A tryptophan in a loop is the most distinctive feature of this site, a broad aromatic surface with prolines, a tyrosine and histidines close by. It belongs to a ferritin/DPS domain-containing protein from Eubacteriales, and the binder is a 65-residue minibinder. Every structure here is modelled, and every outcome is a computed shift in binding, not one observed in an experiment.

Target: MNRIQYSILANPDSFPVIHSNWYPPVAVAKKNLQYAEILTPDLASAASEMTTVHQYLYQSWTLSNDYRTIRRVIQRIAVVEQHHFTIIGQLIALLGGRPECRSLEPGSYWCGNMVDYDCDLRTLLSKNAESEQFAAQAYAAQAKEINDPHVSKMLARLSLDEKLHHKIFSDFLSQIPEQPIC
Starting binder: MSQRAAILEHIKINIMAEGGDEASEELLEKVGEAVDDPEFQELLDEISDMTMDEAMERLREFLSR

Computed backbone of the complex, before any changes:
């Protein structure tokens, strides 16, 4: 049974975009370059916080006023993703790494073409939902992999936000007919 | 980062993500003005045991005095 919690007809400010659990402190137990490498793709690879921030900002700038609830919620989620980006950068630095806007591949600096600029509403909602699910699973897996208790707790907490965002985009998608409305 | 600082940061992010109007900007300013107040710091300890909704209501009550 699909229970739609996040209605496209509701007041966009009426539901949360941040999980209710508190963020733990940004901290590390000790420097660890291997852990810094694990987090590096989260910062600014193609499937990263930097990509997500820019993708959602673009969508919030360009989505029609006919979809004001969706546009406003994407704008609010972008604020959360910017916070995630800041946290990941801080953790990489505390672990002794260099939080450059890049992936681990040589010469793989972040580039604006990593952003998905699709303007079709069903397509962007579907891709956003998939990206959020991927991010939630990646953070949860990293939390289990990393033995630093501060880093592990933070990654688990970030995963909760991504699960919430996945549900929001999935609920929105379920309310949009398969063919474009406009 | 202390527990108080983590709670304060989460409060600020919650206000920014849930608002975006004049009331939210005014609330952020009041939070920024209150950070040196010992009673506000004690409030951060109290709200760490609350849900976010309860914490936000308690915060608004405190800042309105």
């Amino acid at each position: 049974m699909n229970r739609i919690q996040y209605s496209i007809l509701a007041n966009p400010d009426s539901f949360p975009v941040i999980h209710s659990n508190w963020y733990p402190p940004v901290a590390v137990a000790k420097k660890n370059l291997q852990y810094a490498e694990i987090l590096t793709p989260d910062l600014a690879s193609a499937a990263s916080e930097m990509t997500t921030v820019h993708q959602y900002l673009y969508q919030s700038w360009t989505l029609s006023n006919d979809y004001r609830t969706i546009r406003r919620v994407i704008q609010r989620i972008a604020v959360v993703e910017q916070h995630h980006f800041t946290i990941i950068g801080q953790l990489i630095a505390l672990l002794g790494g260099r939080p450059e806007c890049r992936s681990l591949e040589p010469g793989s600096y972040w580039c604006g073409n990593m952003v998905d600029y699709d303007c079709d509403l069903r397509t962007l909602l579907s891709k956003n939902a998939e990206s959020e699910q991927f991010a939630a699973q990646a953070y949860a897996a990293q939390a289990k992999e990393i033995n630093d208790p501060h880093v592990s707790k933070m990654l688990a907490r970030l995963s909760l936000d991504e699960k919430l965002h996945h549900k929001i985009f999935s609920d929105f998608l379920s309310q949009i007919p398969e063919q474009p409305i406009c | 980062m202390s527990q108080r600082a983590a709670i304060l940061e989460h409060i600020k992010i919650n206000i920014m993500a849930e608002g975006g109007d004049e009331a939210s900007e005014e609330l952020l300013e009041k939070v920024g003005e209150a950070v040196d107040d010992p009673e506000f710091q004690e409030l951060l300890d109290e709200i760490s045991d609350m849900t976010m909704d309860e914490a936000m209501e308690r915060l608004r009550e405190f800042l309105s005095r």

The tryptophan is W22 of the target. In the starting model, the binder's I7 and I11 (helix 1) and M52 and A55 (helix 4) pack on it. Also on helix 1, H10 packs on I18, W22 and Y23 while its side chain hydrogen-bonds to the backbone of Y23; I13 packs on H83; and A17 packs on I18 and V79. The backbones of A17 and G19 hydrogen-bond to R76 and R72. This design is the first parent. Each variant is compared with the current parent and replaces it only if predicted to be better.

What happens with S2D + I13K, one mutation in the N-terminal loop and one on helix 1?

Result: the variant is expected to be a much weaker binder, so the parent stays. S2 only grazes P25, but I13 packs on H83. The variant has no reliable modelled placement. A likely reason is that K13 puts a charge where a greasy side chain had packed.

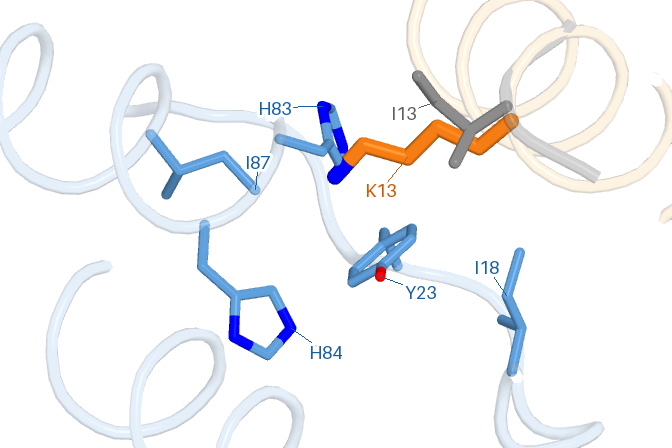
Close-up of I13K laid onto the earlier design's pose, old side chain gray, new one orange, and target residues I18, Y23, H83, H84 and I87 blue. Only one of the repeated predictions is pictured each time, with dashes for its possible hydrogen bonds; the discussion ignores those that don't recur across predictions.

How does the parent respond to I7Q + I11V, both on helix 1?

Result: a predicted loss, and the parent stays. Both isoleucines pack on W22; with the mutations, the model no longer places the binder with confidence. Valine's smaller greasy surface may contribute, but the two changes cannot be separated.

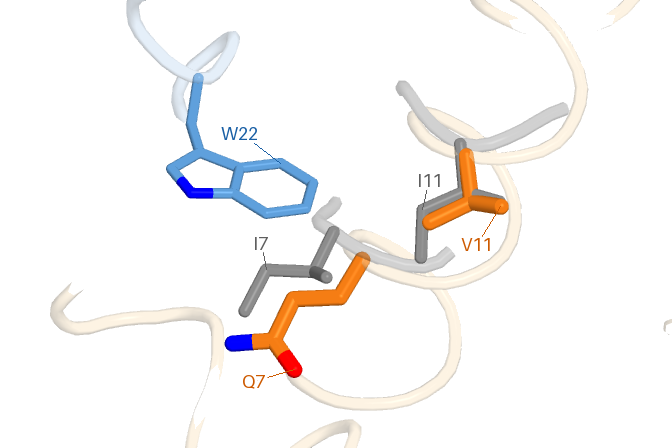
Close-up of I7Q and I11V with target residue W22.

What do S2F + I7L + E18Y + M50H do, spread over the N-terminal loop, helix 1 and a later loop?

Result: the variant comes out behind in the prediction, and the parent stays. I7 packs on W22, while S2 grazes P25, M50 grazes W22, and E18 lies lightly against D13, R72 and R76. No dependable pose replaces these contacts, and they do not show which mutation is at fault.

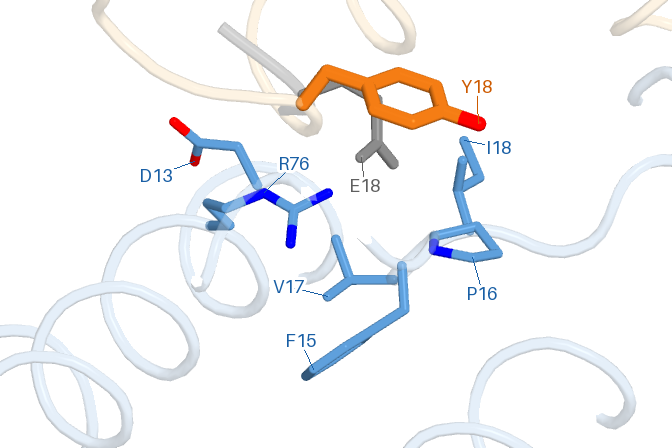
Close-up of E18Y with target residues D13, F15, P16, V17, I18 and R76.

Is I7T + I13V + A17Q + M52F, three mutations on helix 1 and one on helix 4, a better set?

Result: yes, it is favored by the calculation and becomes the new parent, carrying all four mutations. T7 and F52 still pack on W22, and V13 touches I18 as well as H83. Q17 keeps the backbone hydrogen bond to R76, adds one from its side chain, and also packs on V17 and R76. Elsewhere, Q3 gains a side-chain hydrogen bond to the backbone of Y23 and packing on P25, and M16 packs on V79; A6 and E9 lose their packing on P25 and H83. The longer, polar Q17 plausibly helps, though the gain belongs to the set.

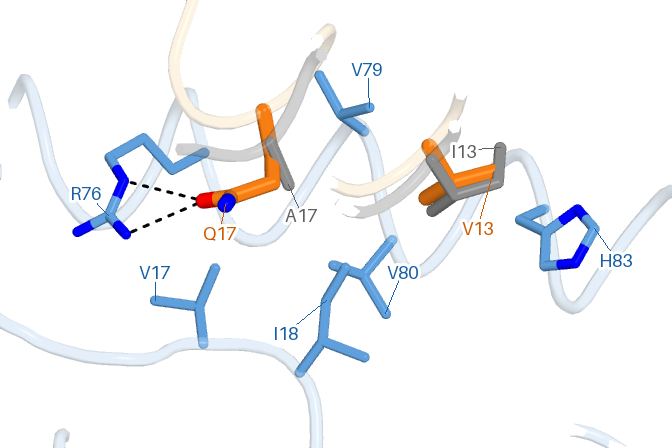
Close-up of A17Q and I13V with target residues V17, I18, R76, V79, V80 and H83.

What follows from A6F + H10I + Q17W on helix 1 and I47Y on helix 3?

Result: a large predicted loss; the parent stays. H10 and Q17 both hydrogen-bond to the target, while A6 and I47 touch it only lightly. None of this survives in a trustworthy pose. One inference is that I10 cannot replace the histidine's hydrogen bond to Y23, since its side chain is nonpolar.

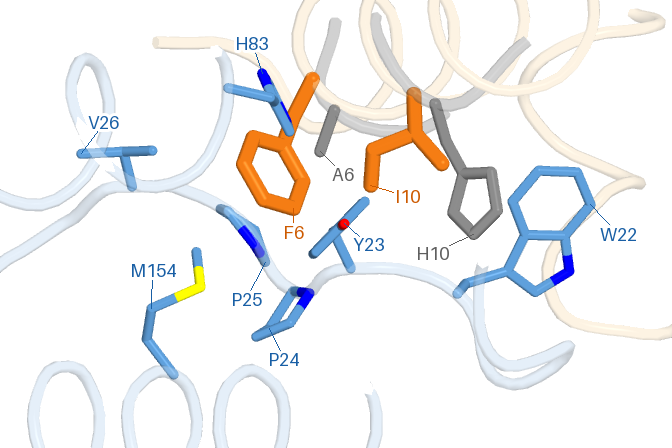
Close-up of H10I and A6F laid onto the earlier design's pose, with target residues W22, Y23, P24, P25, V26, H83 and M154.

Can W22 accommodate I11P + F52I, on helices 1 and 4?

Result: the pair is predicted to be strongly damaging, and the parent stays. Both original side chains pack on W22, and the variant yields no firm placement. Isoleucine lacks phenylalanine's aromatic ring, which may matter beside a tryptophan, but P11 could equally be responsible.

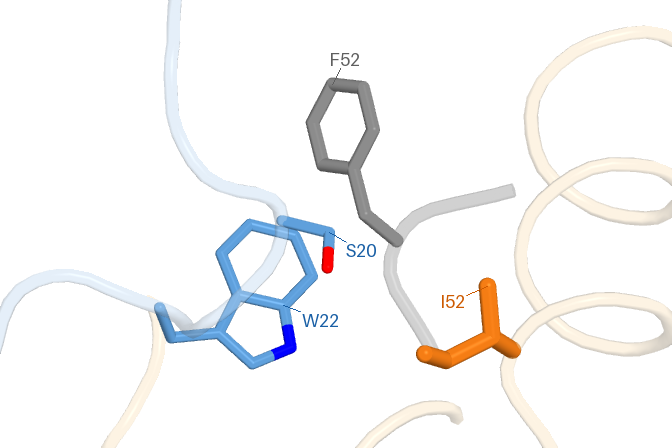
Close-up of F52I laid onto the earlier design's pose, with target residues S20 and W22.

How does I11L + M16D + G19Y + M50Q fare, with two mutations on helix 1 and two in loops?

Result: much weaker binding is expected, and the parent stays. I11 packs on W22, M16 packs on V79, and the backbones of G19 and M50 hydrogen-bond to R72 and W22. The model cannot settle the variant on the target. D16 probably hurts by setting a negative charge against greasy V79.

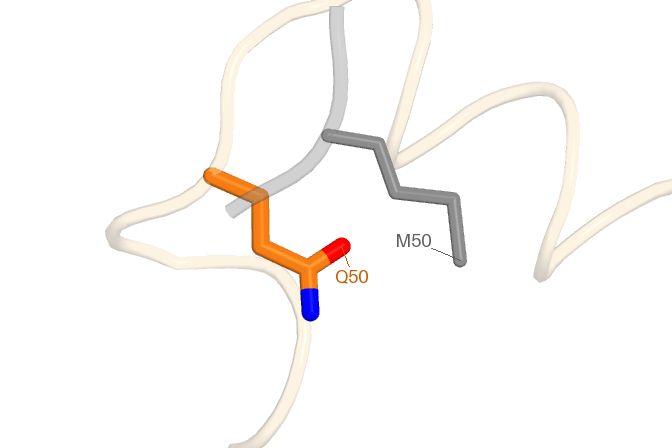
Close-up of M50Q, with no target residue close enough to be drawn.

What about A6R + V13P + M16L on helix 1 with F52Y on helix 4?

Result: the variant falls far behind in the prediction; the parent stays. V13 packs on I18 and H83, M16 on V79 and F52 on W22, with A6 at the edge of the prolines. The new pose is unreliable. Proline fits poorly inside a helix, so V13P is a reasonable suspect, not a proven one.

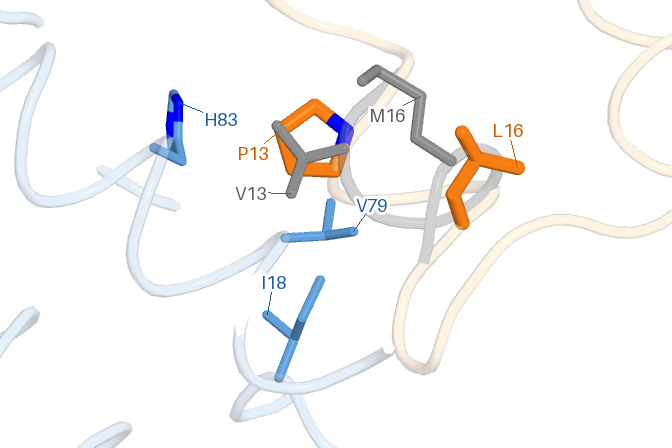
Close-up of V13P and M16L laid onto the earlier design's pose, with target residues I18, V79 and H83.

Does the W22 patch accept I47V + M50I + F52L + A55D, from helix 3 through the loop to helix 4?

Result: it is heavily disfavored by the calculation, and the parent stays. F52 and A55 pack on W22, M50 offers it a backbone hydrogen bond, and I47 brushes against it. No secure pose remains. D55 likely places an unhelpful charge against the tryptophan.

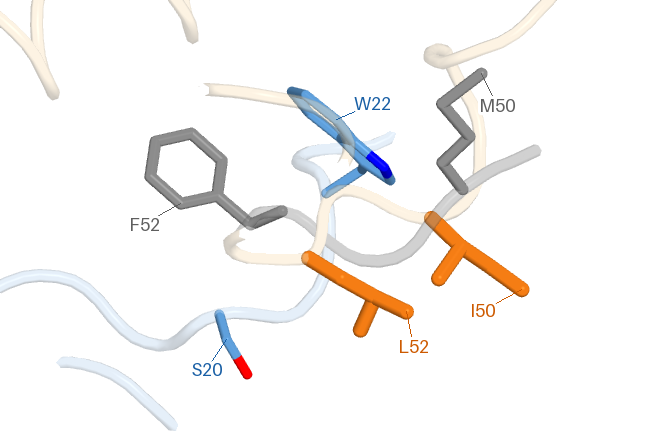
Close-up of F52L and M50I laid onto the earlier design's pose, with target residues S20 and W22.

What do Q3F + A6I + I11V on helix 1 and S48D on helix 3 change?

Result: a large predicted loss, so the parent stays. Here the binder is modelled in a different position: F3 packs on H83, and I6 on I18, Y23, V79, V80 and H83. Q3 gives up its contacts with Y23 and P25, and positions 11 and 48 lose steady contact with the target. The bulkier side chains at 3 and 6 may favor this other, poorer arrangement.

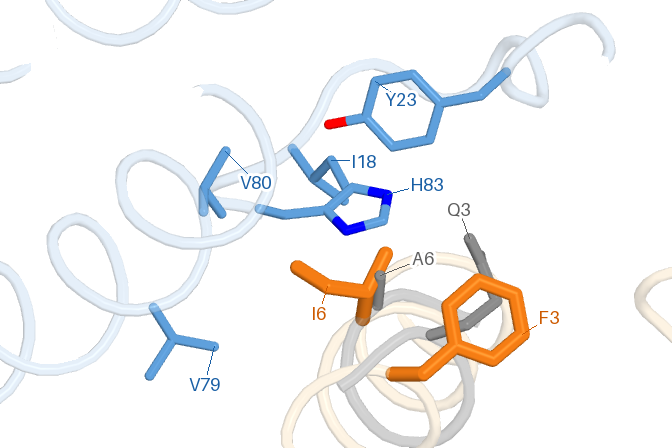
Close-up of A6I and Q3F, with the old binder laid onto the new pose and target residues I18, Y23, V79, V80 and H83.

How does the parent take H10R + M16D + Q17R on helix 1 and F52V on helix 4?

Result: the variant is expected to bind far more weakly, and the parent stays. H10, M16, Q17 and F52 all have firm contacts, and none can be traced in a credible new pose. M16D also appears in an earlier losing set; its charge beside V79 is again a plausible cause, still not isolated.

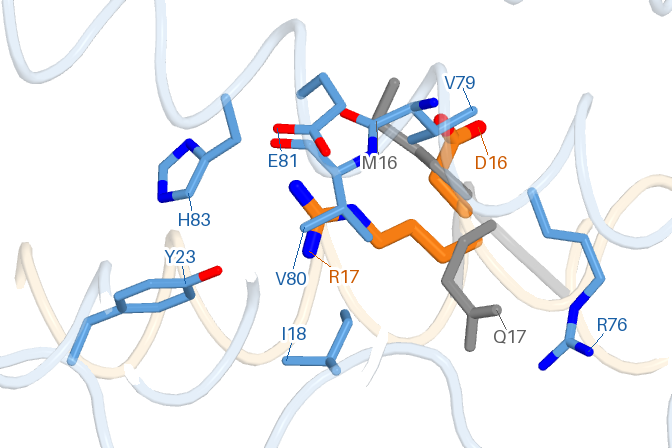
Close-up of Q17R and M16D laid onto the earlier design's pose, with target residues I18, Y23, R76, V79, V80, E81 and H83.

What is the effect of Q3K + N14Y, both on helix 1?

Result: the pair comes out far ahead in the prediction and becomes the new parent, adding K3 and Y14 to the four mutations already carried. Yet Q3 loses its hydrogen bond to Y23 and its packing on P25, which K3 merely grazes. Y14 touches I18 as lightly as N14 did, and A6 now packs on P25. These modest shifts do not explain so large a gain.

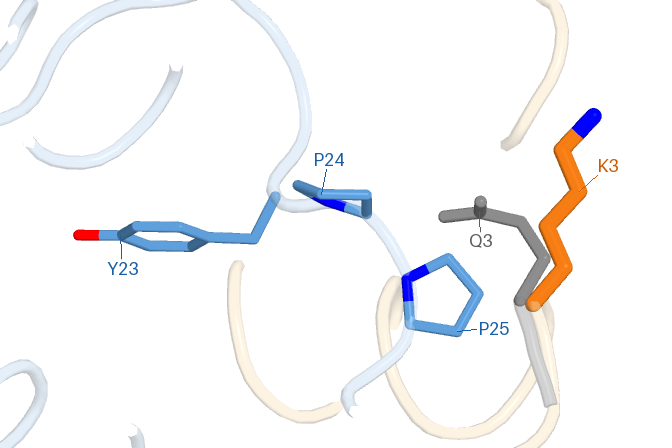
Close-up of Q3K with target residues Y23, P24 and P25.

What happens with A6G + E9A on helix 1 and G20I + M50Q in loops?

Result: a large predicted loss; the parent stays. G6 only grazes the prolines, A9 touches H83 as lightly as E9 did, and I20 loses G20's slight contact with R72. Q50 keeps its backbone hydrogen bond to W22, and I47 gains one. However, M1 loses its backbone hydrogen bond and packing at V26, and G19 its bond to R72. Glycine has no side chain to pack on P25, which may be part of the cause.

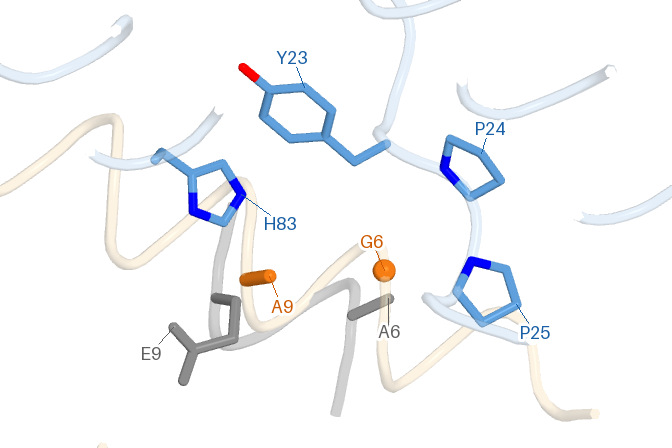
Close-up of A6G and E9A with target residues Y23, P24, P25 and H83.

Does E18K on helix 1, with D49E on helix 3, matter?

Result: hardly; the variant is predicted to be tolerated, about level with the parent, which stays. E18 forms a salt bridge with R76. K18 instead sits near R76 with a like charge, but its side chain hydrogen-bonds to the backbone of D13, perhaps offsetting the loss. The backbone bond to R72 persists, and position 49 has no steady contact either way.

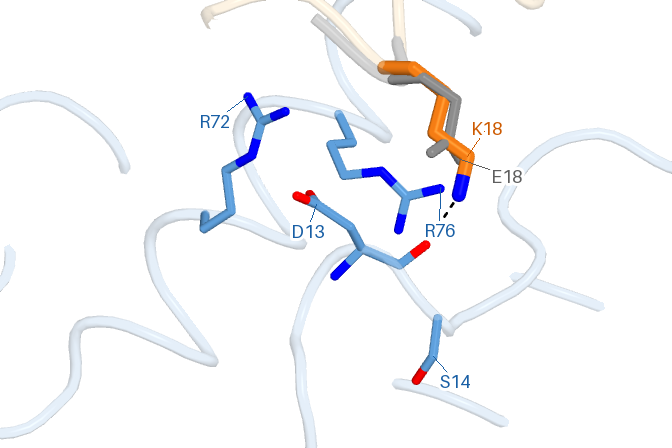
Close-up of E18K with target residues D13, S14, R72 and R76.

How do I11K + E18D + G19D + F52Y, at the end of helix 1 and beyond it on helix 4, perform?

Result: the set is predicted to be severely damaging, and the parent stays. I11 packs on W22, F52 on S20 and W22, and E18 and G19 engage R72 and R76. No convincing pose survives. K11 probably suits the tryptophan poorly, bringing charge where a greasy side chain had packed.

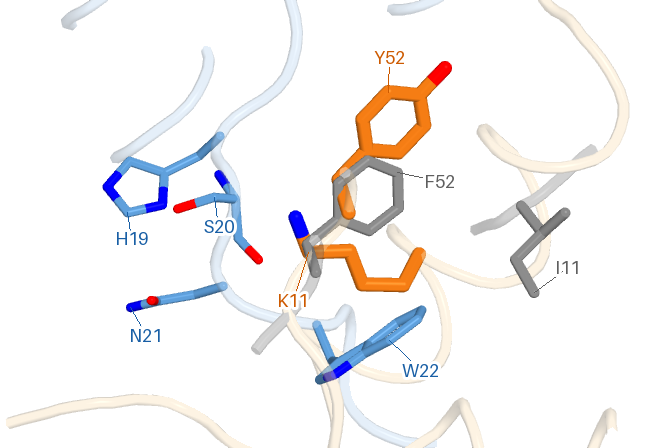
Close-up of F52Y and I11K laid onto the earlier design's pose, with target residues H19, S20, N21 and W22.

What do H10R + E18N on helix 1, I47L on helix 3 and S64D on helix 4 do?

Result: the variant lands far behind in the prediction, and the parent stays. H10 packs among I18, W22 and Y23 and bonds to Y23's backbone; E18 pairs with R76; I47 grazes W22; S64 has no steady contact. The model gives no sound placement. R10 is larger and charged, perhaps too much for the histidine's place.

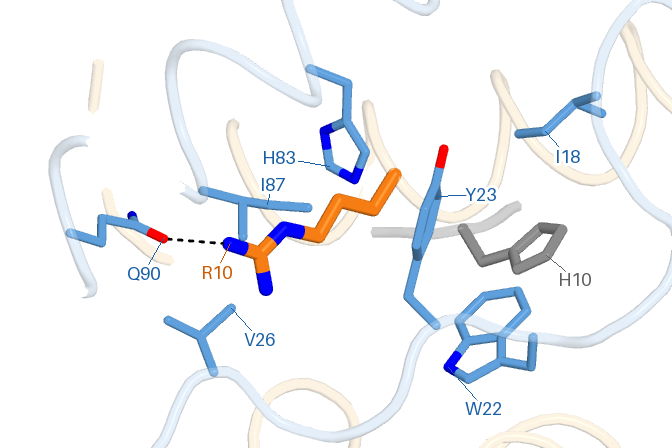
Close-up of H10R with target residues I18, W22, Y23, V26, H83, I87 and Q90.

The overall best is therefore the parent carrying Q3K, I7T, I13V, N14Y, A17Q and M52F, predicted to bind far better than the starting design.

Final binder: MSKRAATLEHIKVYIMQEGGDEASEELLEKVGEAVDDPEFQELLDEISDMTFDEAMERLREFLSR

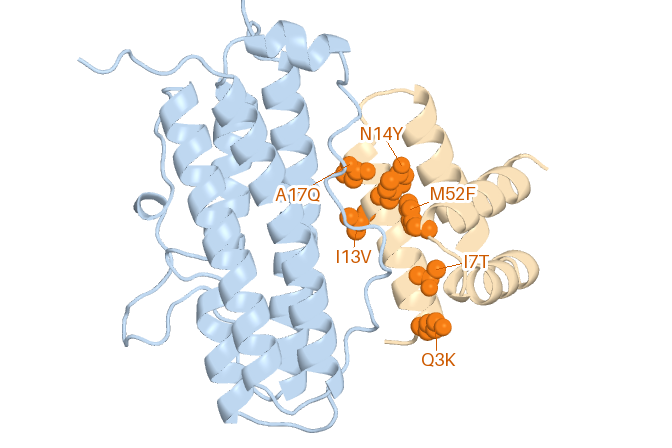
The whole final complex, target pale blue and binder pale orange, with the side chains that differ from the start as orange spheres.

What does this target want from a binder? Around W22, the predictions favor isoleucine at 11, phenylalanine at 52 and small alanine at 55. Every set replacing one of these loses, though none was tested alone. Threonine at 7 belongs to a winning set, so that position need not be greasy. For I18, Y23 and H83, they favor histidine at 10 and valine at 13; lysine or proline at 13 appears only in losing sets. Near V79 and R76, they favor methionine at 16 and glutamine at 17, and aspartate at 16 is best avoided. Position 18 is more forgiving: lysine does about as well as glutamate despite losing the salt bridge. Glycine at 19 and alanine at 6 are safest kept, since every set that changes them loses. Lysine at 3 and tyrosine at 14 are favored as a pair, for reasons the contacts leave open.